Client: My target is a putative transcriptional regulator from Gammaproteobacteria, and my design is a 73-residue minibinder.

Target sequence: MPKSSRSTPTRSEMQILEQLWQCREATAQTIHDALGGERSVGYTGTLKMMQLMHQKGLLGRRREGRSHVYYPLVEEQDTKASLLSSFIDTTFSGSASKLMMHLLGNKTVSRQELDEIREYLDRIEEDKS

Starting design: HLSEEGRRILEARKENLKYLFDVYGVSDEDYKRVAGLLEVKAYNAGIENARIALTLKVIAEISRAIKKAEANQ

Here is the predicted structure of the unmutated complex.
Amino acid sequence: MPKSSRSTPTRSEMQILEQLWQCREATAQTIHDALGGERSVGYTGTLKMMQLMHQKGLLGRRREGRSHVYYPLVEEQDTKASLLSSFIDTTFSGSASKLMMHLLGNKTVSRQELDEIREYLDRIEEDKS
Amino acid sequence: HLSEEGRRILEARKENLKYLFDVYGVSDEDYKRVAGLLEVKAYNAGIENARIALTLKVIAEISRAIKKAEANQ
Repeated sequence: MPKSSRSTPTRSEMQILEQLWQCREATAQTIHDALGGERSVGYTGTLKMMQLMHQKGLLGRRREGRSHVYYPLVEEQDTKASLLSSFIDTTFSGSASKLMMHLLGNKTVSRQELDEIREYLDRIEEDKS
Repeated sequence: HLSEEGRRILEARKENLKYLFDVYGVSDEDYKRVAGLLEVKAYNAGIENARIALTLKVIAEISRAIKKAEANQ
């Protein structure tokens, strides 16, 4: 079974997705112009990346004239949550990663509850001294 | 007593945290605080009780920083 790592977008892919979430749909030219020269890739590089993102299932497209209009196939909140999950899984292990995912997935956890958890952790730190 | 490999792992984690926080719109101040906790945790990796407590503290502070950023629109 391949352990394909298609779970989270790269930094460059996320930049493209953020533009498309904002504008709903765009041509590669529009995306390229919006990203500016800071990416150090030309239009062809941007187009190739968006074609690959389409092949990966991150973007849909439709033909308009001689070019494609791309749109996101993944929702912003779900994609950000996936990025967060990936960070937690690679940074923490075992029960810590599960606890973190539980805390972030529980919409009823208030700031007050998080503060209480923090106070509890501070007390544990003091007891070791 | 952080090895060269441990330092590289720590720096990579801080870079990944920065990327995550940029995506969520977390402030640089909150990033630096959580990155500092990651550093303290790395230096205490050999002490089990400290490791547990610091891991939970990092988790709580990441959750707080993200929820704060989401609340600020």

How does the design sit?

Consultant: Every structure and change in binding here is a prediction, not a measurement. In the binder's first helix, Arg13 rests on target Thr91, while Asn16, Leu17 and Leu20 gather around target Phe87. Binder Tyr19 hydrogen-bonds to the target backbone at Pro9 and Thr10, and binder Val23 and Tyr24 meet target Lys80. The third helix lays nonpolar side chains against target Phe92, Met100, Leu104 and Leu121. I compare each mutant with the baseline, meaning the best design so far.

Client: Is it true, as my colleague thinks, that the p.Lys41Leu and p.Leu56Met mutant binds more poorly?

Consultant: No, it is predicted to bind more strongly, and becomes the baseline. Binder Leu41 grazes target Phe92, where lysine had no lasting contact, and Met56 rests on target Leu121 as leucine did. Neither substitution can be credited alone.

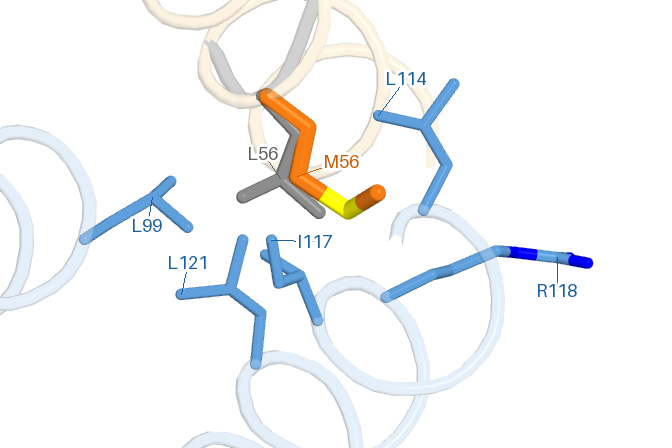
Binder p.Leu56Met, old side chain gray and new orange, with target Ile117, Arg118 and Leu121 in blue. Dashes in these pictures mark polar contacts in a single prediction; a bond that most other predictions lack is treated as absent in the text.

Client: What would you expect p.Val23Lys, p.Met56Gln and p.Lys67Gly to do to binding, if anything?

Consultant: Probably weaken it greatly; no reliable pose is predicted. In the baseline, Val23 lies against target Met14, Lys80 and Leu83, Met56 covers target Leu121, and Lys67 hydrogen-bonds to target Leu103's backbone. Making nonpolar contacts polar may hurt, as may putting glycine in a helix.

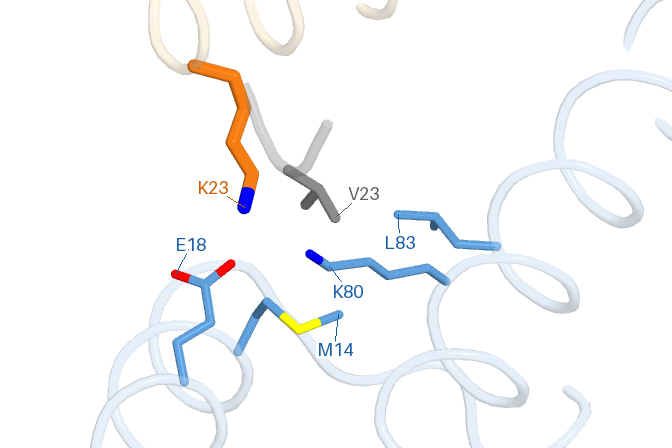
Binder p.Val23Lys, overlaid on the earlier pose, with target Met14, Lys80 and Leu83.

Client: Tell me what p.Glu15Trp with p.Tyr19Trp does to affinity.

Consultant: It sharply lowers predicted affinity, leaving the binder's placement uncertain. Binder Glu15 makes a backbone hydrogen bond to target Arg11, and Tyr19 fits against target Thr10, Arg11 and Leu83. Two tryptophans may be too bulky there.

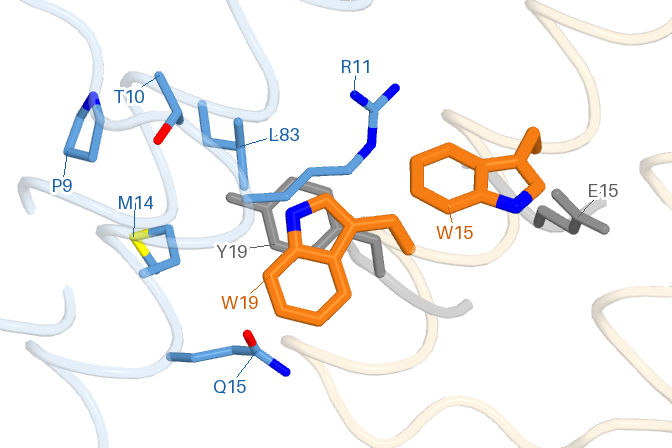
Binder p.Glu15Trp and p.Tyr19Trp with target Thr10, Arg11 and Leu83.

Client: If p.Leu17Phe, p.Tyr24Arg and p.Leu41Phe were adopted, would they be worth keeping?

Consultant: No, predicted binding declines steeply, without a dependable pose. The binder's leucines meet target Phe87 and, faintly, Phe92, where rings might crowd. Replacing Tyr24 with arginine would also bring positive charge beside target Lys80.

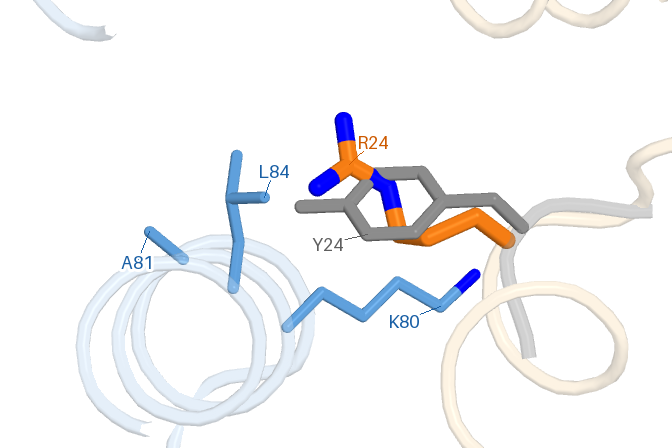
Binder p.Tyr24Arg, overlaid on the earlier pose, with target Lys80, Ala81 and Leu84.

Client: How would you characterise the impact of p.Asn16Ile and p.Ser63Leu on the bound state?

Consultant: The modelled bound state is strongly destabilised. Binder Asn16 lies on target Phe87, and Ser63 on target Met100. Greasier side chains would seem to suit those partners, so the old contacts offer no explanation, and the new ones cannot be placed.

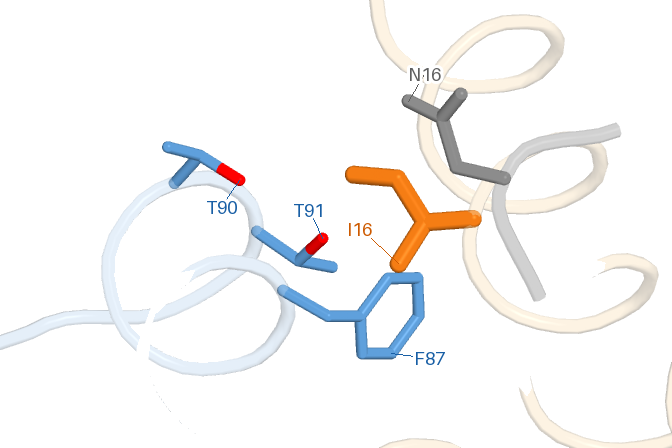
Binder p.Asn16Ile, overlaid on the earlier pose, with target Phe87, Thr90 and Thr91.

Client: Does the p.Asp22Gln and p.Tyr24Glu mutant bind more poorly, as my colleague thinks?

Consultant: Yes, far more poorly in the prediction, with no settled pose. Binder Asp22 has no lasting contact, but Tyr24 lies along target Lys80 and hydrogen-bonds to its backbone. Glutamate's opposite charge may be a poor replacement for that fit.

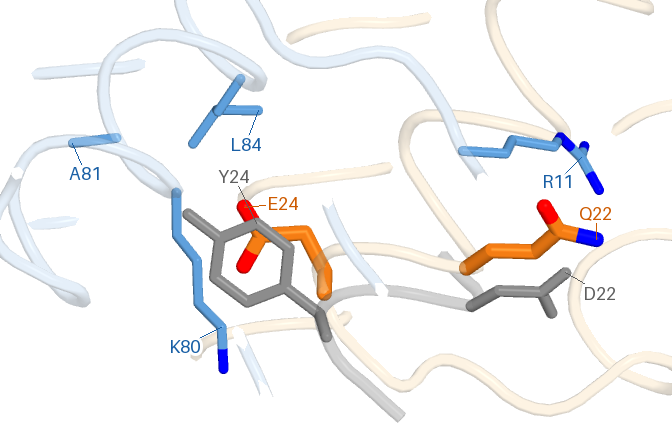
Binder p.Asp22Gln and p.Tyr24Glu, overlaid on the earlier pose, with target Arg11 and Lys80.

Client: What would you expect p.Tyr19Phe to do to binding?

Consultant: I expect it to strengthen binding, and it joins the baseline. Removing the hydroxyl forfeits hydrogen bonds to target Pro9 and Thr10, and binder Glu15 loses its bond to target Arg11. The ring keeps target Thr10, Arg11 and Leu83, however, and adds Met14. Nonpolar packing apparently outweighs those bonds here.

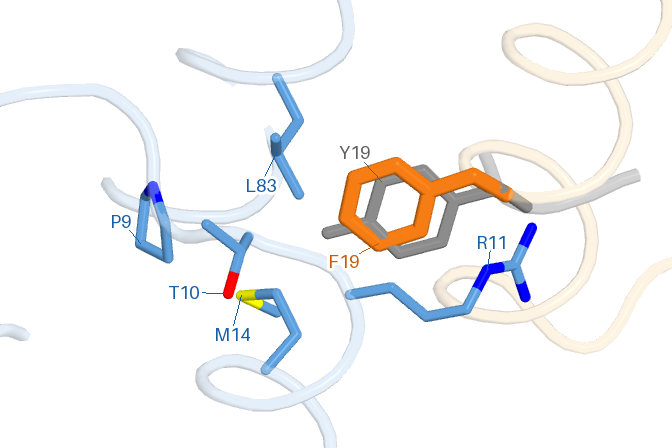
Binder p.Tyr19Phe with target Thr10, Arg11, Met14 and Leu83.

Client: Tell me what p.Leu20Phe with p.Tyr24Phe does to affinity.

Consultant: Predicted affinity falls a long way, and the pose is unresolved. Binder Leu20 nestles among target Leu83, Leu84 and Phe87, where a ring may not fit. Binder Phe24 also lacks tyrosine's hydroxyl for bonding to target Lys80's backbone. Either could be responsible.

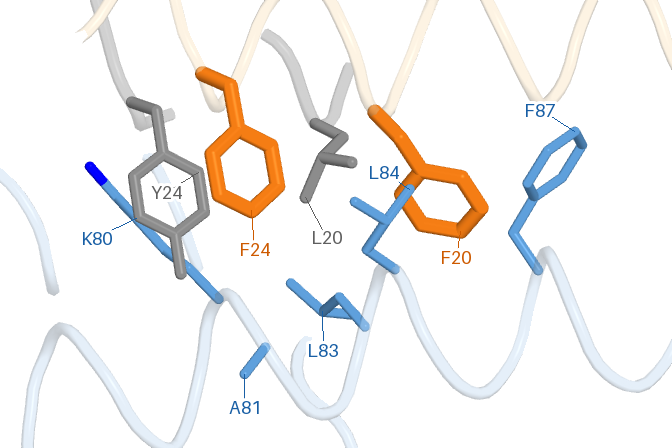
Binder p.Leu20Phe and p.Tyr24Phe with target Lys80, Leu83, Leu84 and Phe87.

Client: Would p.Phe19Gln be worth keeping?

Consultant: No, computed binding declines greatly. Glutamine retains target Arg11 but gives up the ring's packing against Thr10, Met14 and Leu83. A flexible polar side chain seems unable to cover that patch, although binder Met56 picks up target Leu99.

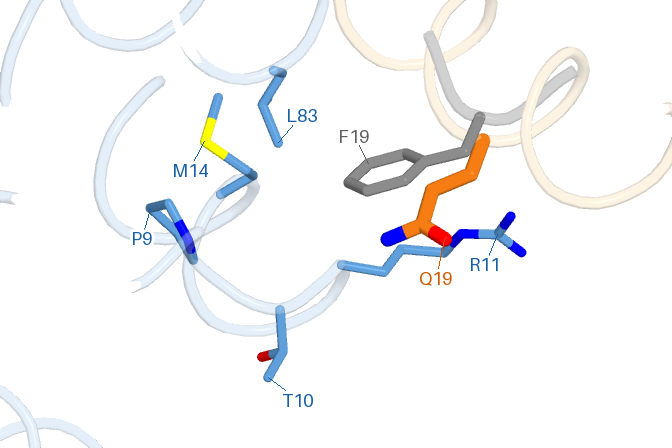
Binder p.Phe19Gln with target Thr10, Arg11, Met14 and Leu83.

Client: How does p.Lys67Leu affect the bound state?

Consultant: It is predicted to be much less stable. Neither side chain steadily touches the target in this comparison. Binder Ile62 loses its contact with target Phe87, suggesting an indirect effect whose cause is unclear.

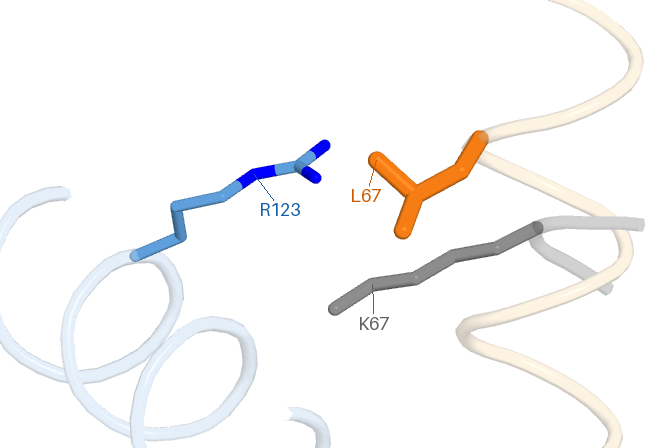
Binder p.Lys67Leu with target Arg123.

Client: My colleague thinks p.Arg13Leu binds more poorly than the baseline. Is that true?

Consultant: Yes, predicted binding is far poorer. Both side chains rest on target Thr91, but the binder shifts. Arginine's length or polarity may help set its position, though that contact alone does not explain the loss.

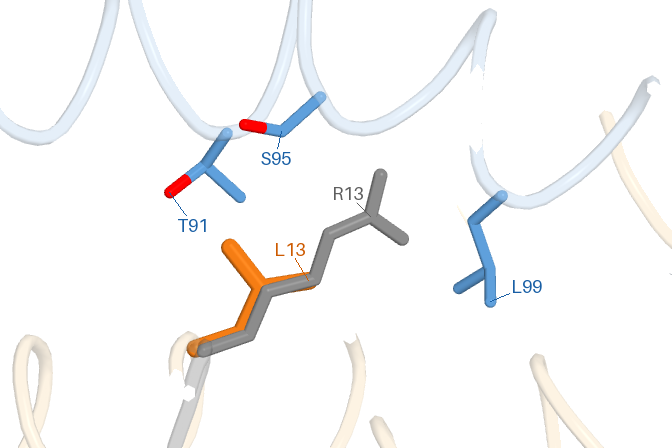
Binder p.Arg13Leu with target Thr91, Ser95 and Leu99.

Client: What should I expect from p.Tyr24Val?

Consultant: Expect much weaker binding, with no trustworthy pose. Valine is probably too short to lie along target Lys80 as tyrosine does, and its side chain cannot hydrogen-bond to that residue's backbone. This single substitution shows that binder Tyr24 matters in itself.

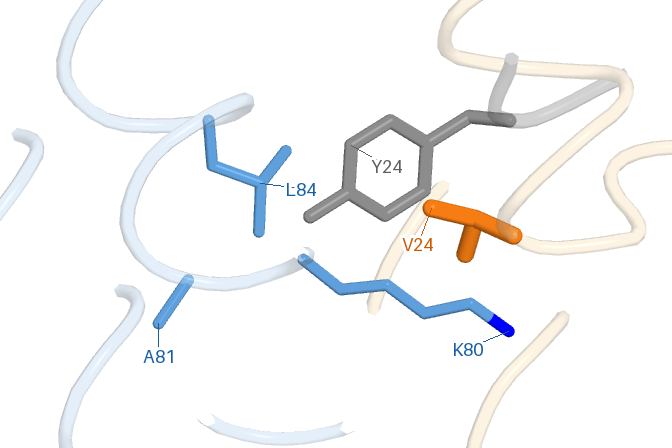
Binder p.Tyr24Val with target Lys80, Ala81 and Leu84.

Client: Tell me what p.Phe19Val with p.Leu20Met does to affinity.

Consultant: It lowers computed affinity severely, and no clear arrangement emerges. Binder Phe19 and Leu20 share target Leu83 and reach target Met14 and Phe87, respectively. Shrinking one and making the other more flexible may loosen that cluster.

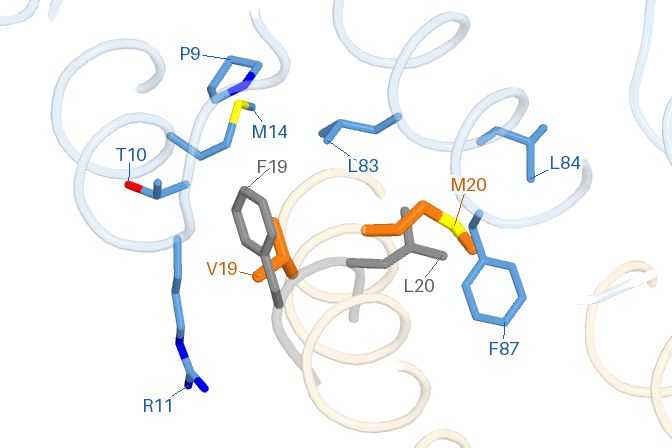
Binder p.Phe19Val and p.Leu20Met with target Met14, Leu83, Leu84 and Phe87.

Client: Would p.Asn49Glu with p.Met56Ala be worth adopting?

Consultant: Not especially; predicted binding barely changes, so the baseline stays. Binder position 49 has no lasting contact either way. Ala56 only brushes target Ile117 and Leu121, suggesting that methionine's fuller contact with Leu121 contributes little.

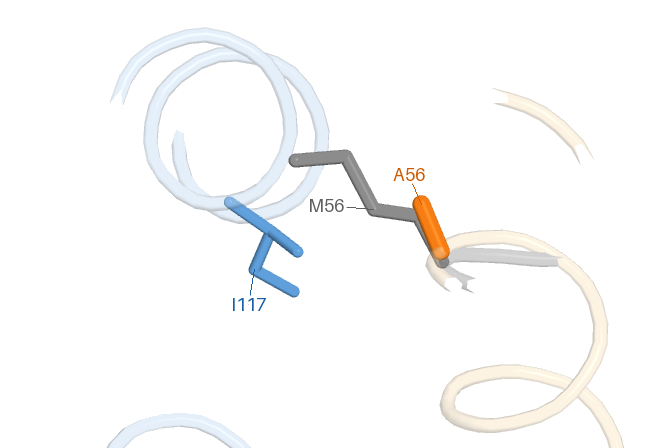
Binder p.Met56Ala with target Ile117.

Client: How would you characterise the impact of p.Ile47Asp, p.Met56Ala and p.Ser63Leu?

Consultant: The modelled bound state is stabilised, and all three enter the baseline. Binder position 56 trades target Leu121 for Val109. Leu63 lies against target Tyr120, whereas serine only grazed target Met100. Binder loop position 47 makes no steady contact before or after.

The new partners suggest that the third helix sits differently. No substitution earns sole credit: p.Met56Ala also appears in a neutral mutant, and p.Ser63Leu in a much poorer one.

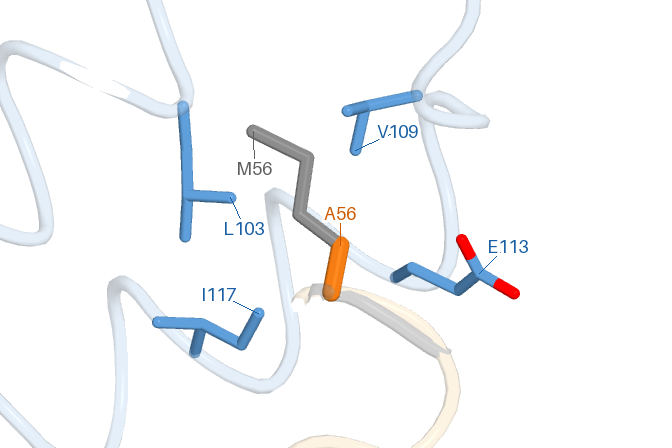
Binder p.Met56Ala with target Leu103, Val109, Glu113 and Ile117.

Client: Is my colleague correct that the p.Phe19Tyr, p.Ile52Tyr and p.Arg64Lys mutant binds more poorly?

Consultant: Yes, it is predicted to. Binder position 19 loses its packing against target Thr10, and position 52 keeps target His102 but loses Asn106. Arg64's salt bridge to target Glu116 fades to a glancing contact with lysine. Gains elsewhere, including a salt bridge from binder Lys57 to target Glu113, apparently do not compensate.

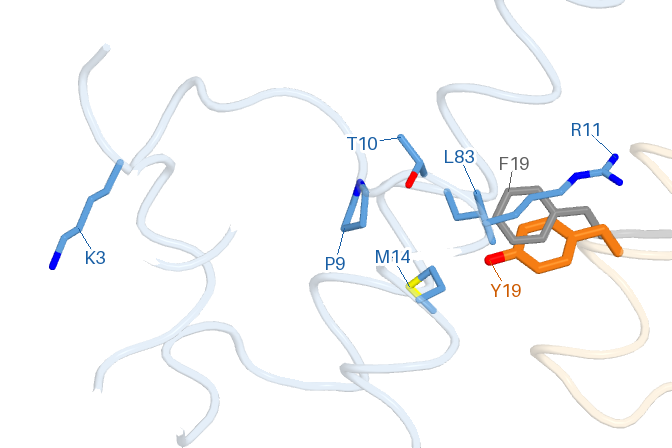
Binder p.Phe19Tyr with target Thr10, Arg11, Met14 and Leu83.

Client: What would you expect p.Tyr24Glu with p.Ile59Met to do?

Consultant: Probably weaken binding greatly; no convincing pose is predicted. Binder Tyr24 now hydrogen-bonds to the target backbone at Lys80 and Ala81, while Ile59 sits among target Ile88, Phe92, Leu99 and Ile117. Both fits may suffer, but methionine's share cannot be separated.

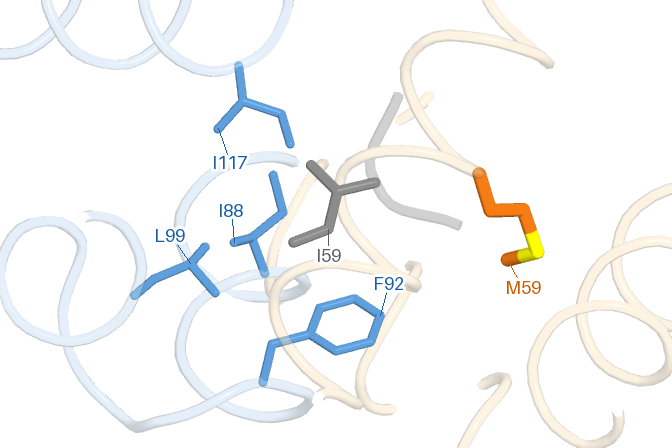
Binder p.Ile59Met, overlaid on the earlier pose, with target Ile88, Phe92, Leu99 and Ile117.

Client: Tell me what p.Phe19Tyr alone does to affinity.

Consultant: It lowers predicted affinity. Tyrosine regains hydrogen bonds to the target backbone at Pro9 and Thr10 but loses packing against Thr10 and Met14. Burying a hydroxyl means stripping away its water, a cost those bonds may not repay.

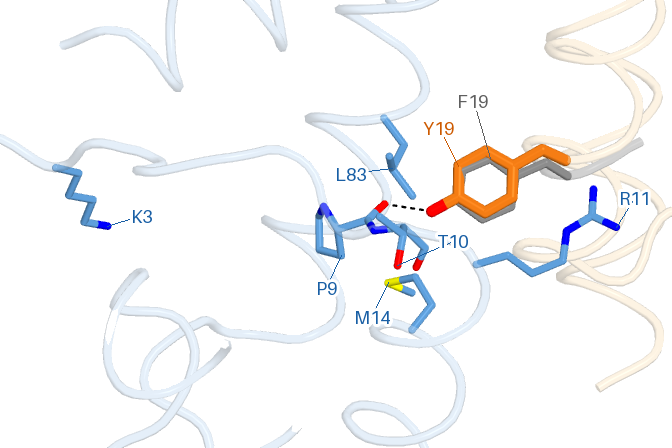
Binder p.Phe19Tyr with target Pro9, Thr10, Met14 and Leu83.

Client: If p.Lys18Arg and p.Ala53Gly were adopted, would they be worth keeping?

Consultant: Not especially; computed binding is about the same, and the baseline stands. Before and after, binder position 18 only skims target Arg11, and position 53 target Thr108 and Val109. Both seem peripheral.

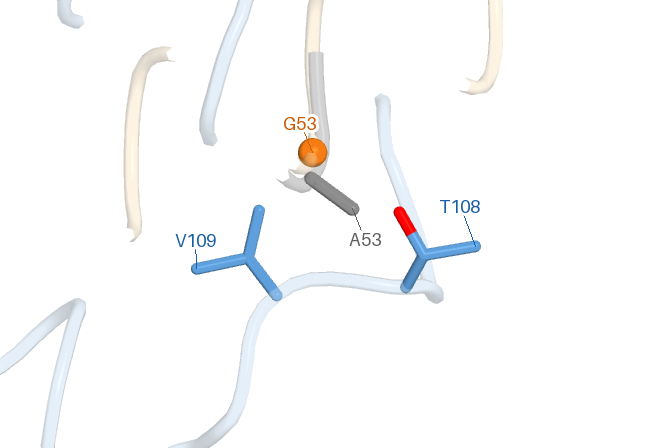
Binder p.Ala53Gly with target Thr108 and Val109.

Client: Which design ranks best overall?

Consultant: The one carrying p.Tyr19Phe, p.Lys41Leu, p.Ile47Asp, p.Leu56Ala and p.Ser63Leu relative to the start. It ranks far above the starting design, with a confidently predicted interface.

Final design: HLSEEGRRILEARKENLKFLFDVYGVSDEDYKRVAGLLEVLAYNAGDENARIALTAKVIAEILRAIKKAEANQ

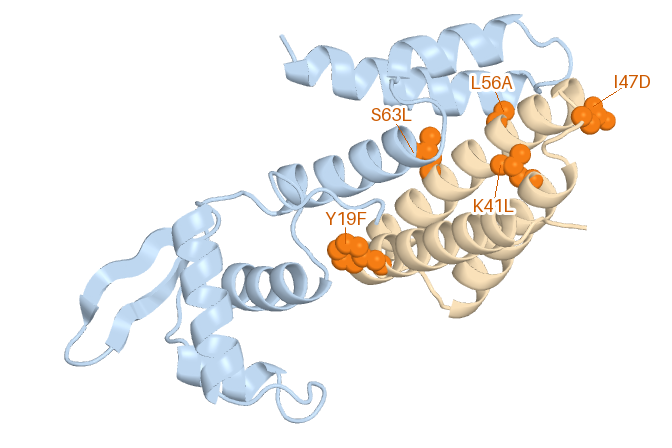
The final complex, target pale blue and binder pale orange, with side chains that differ from the start as orange spheres.

Client: What does this target want from a binder?

Consultant: On the binder's first helix, the predictions favor phenylalanine at 19, against target Met14 and Leu83, and tyrosine at 24, bonding to the target backbone at Lys80 and Ala81. They also favor Arg13 beside target Thr91, and Lys67 over leucine for unclear reasons. Binder Asn16, Leu17, Leu20 and Val23 cover the target helix from Lys80 to Phe87, though the case for keeping them rests on combined substitutions.

On the third helix, the favored design puts nonpolar Ile59 among target Ile88, Phe92, Leu99 and Ile117, small Ala56 against target Val109, and Leu63 against target Tyr120. Binder Ile52 meets target His102, and Arg64 pairs with target Glu116. These are supported as a set.

The predictions argue against polar side chains at binder position 19, against replacing Tyr24 and, less certainly, against extra bulk or charge within the first helix's nonpolar cluster.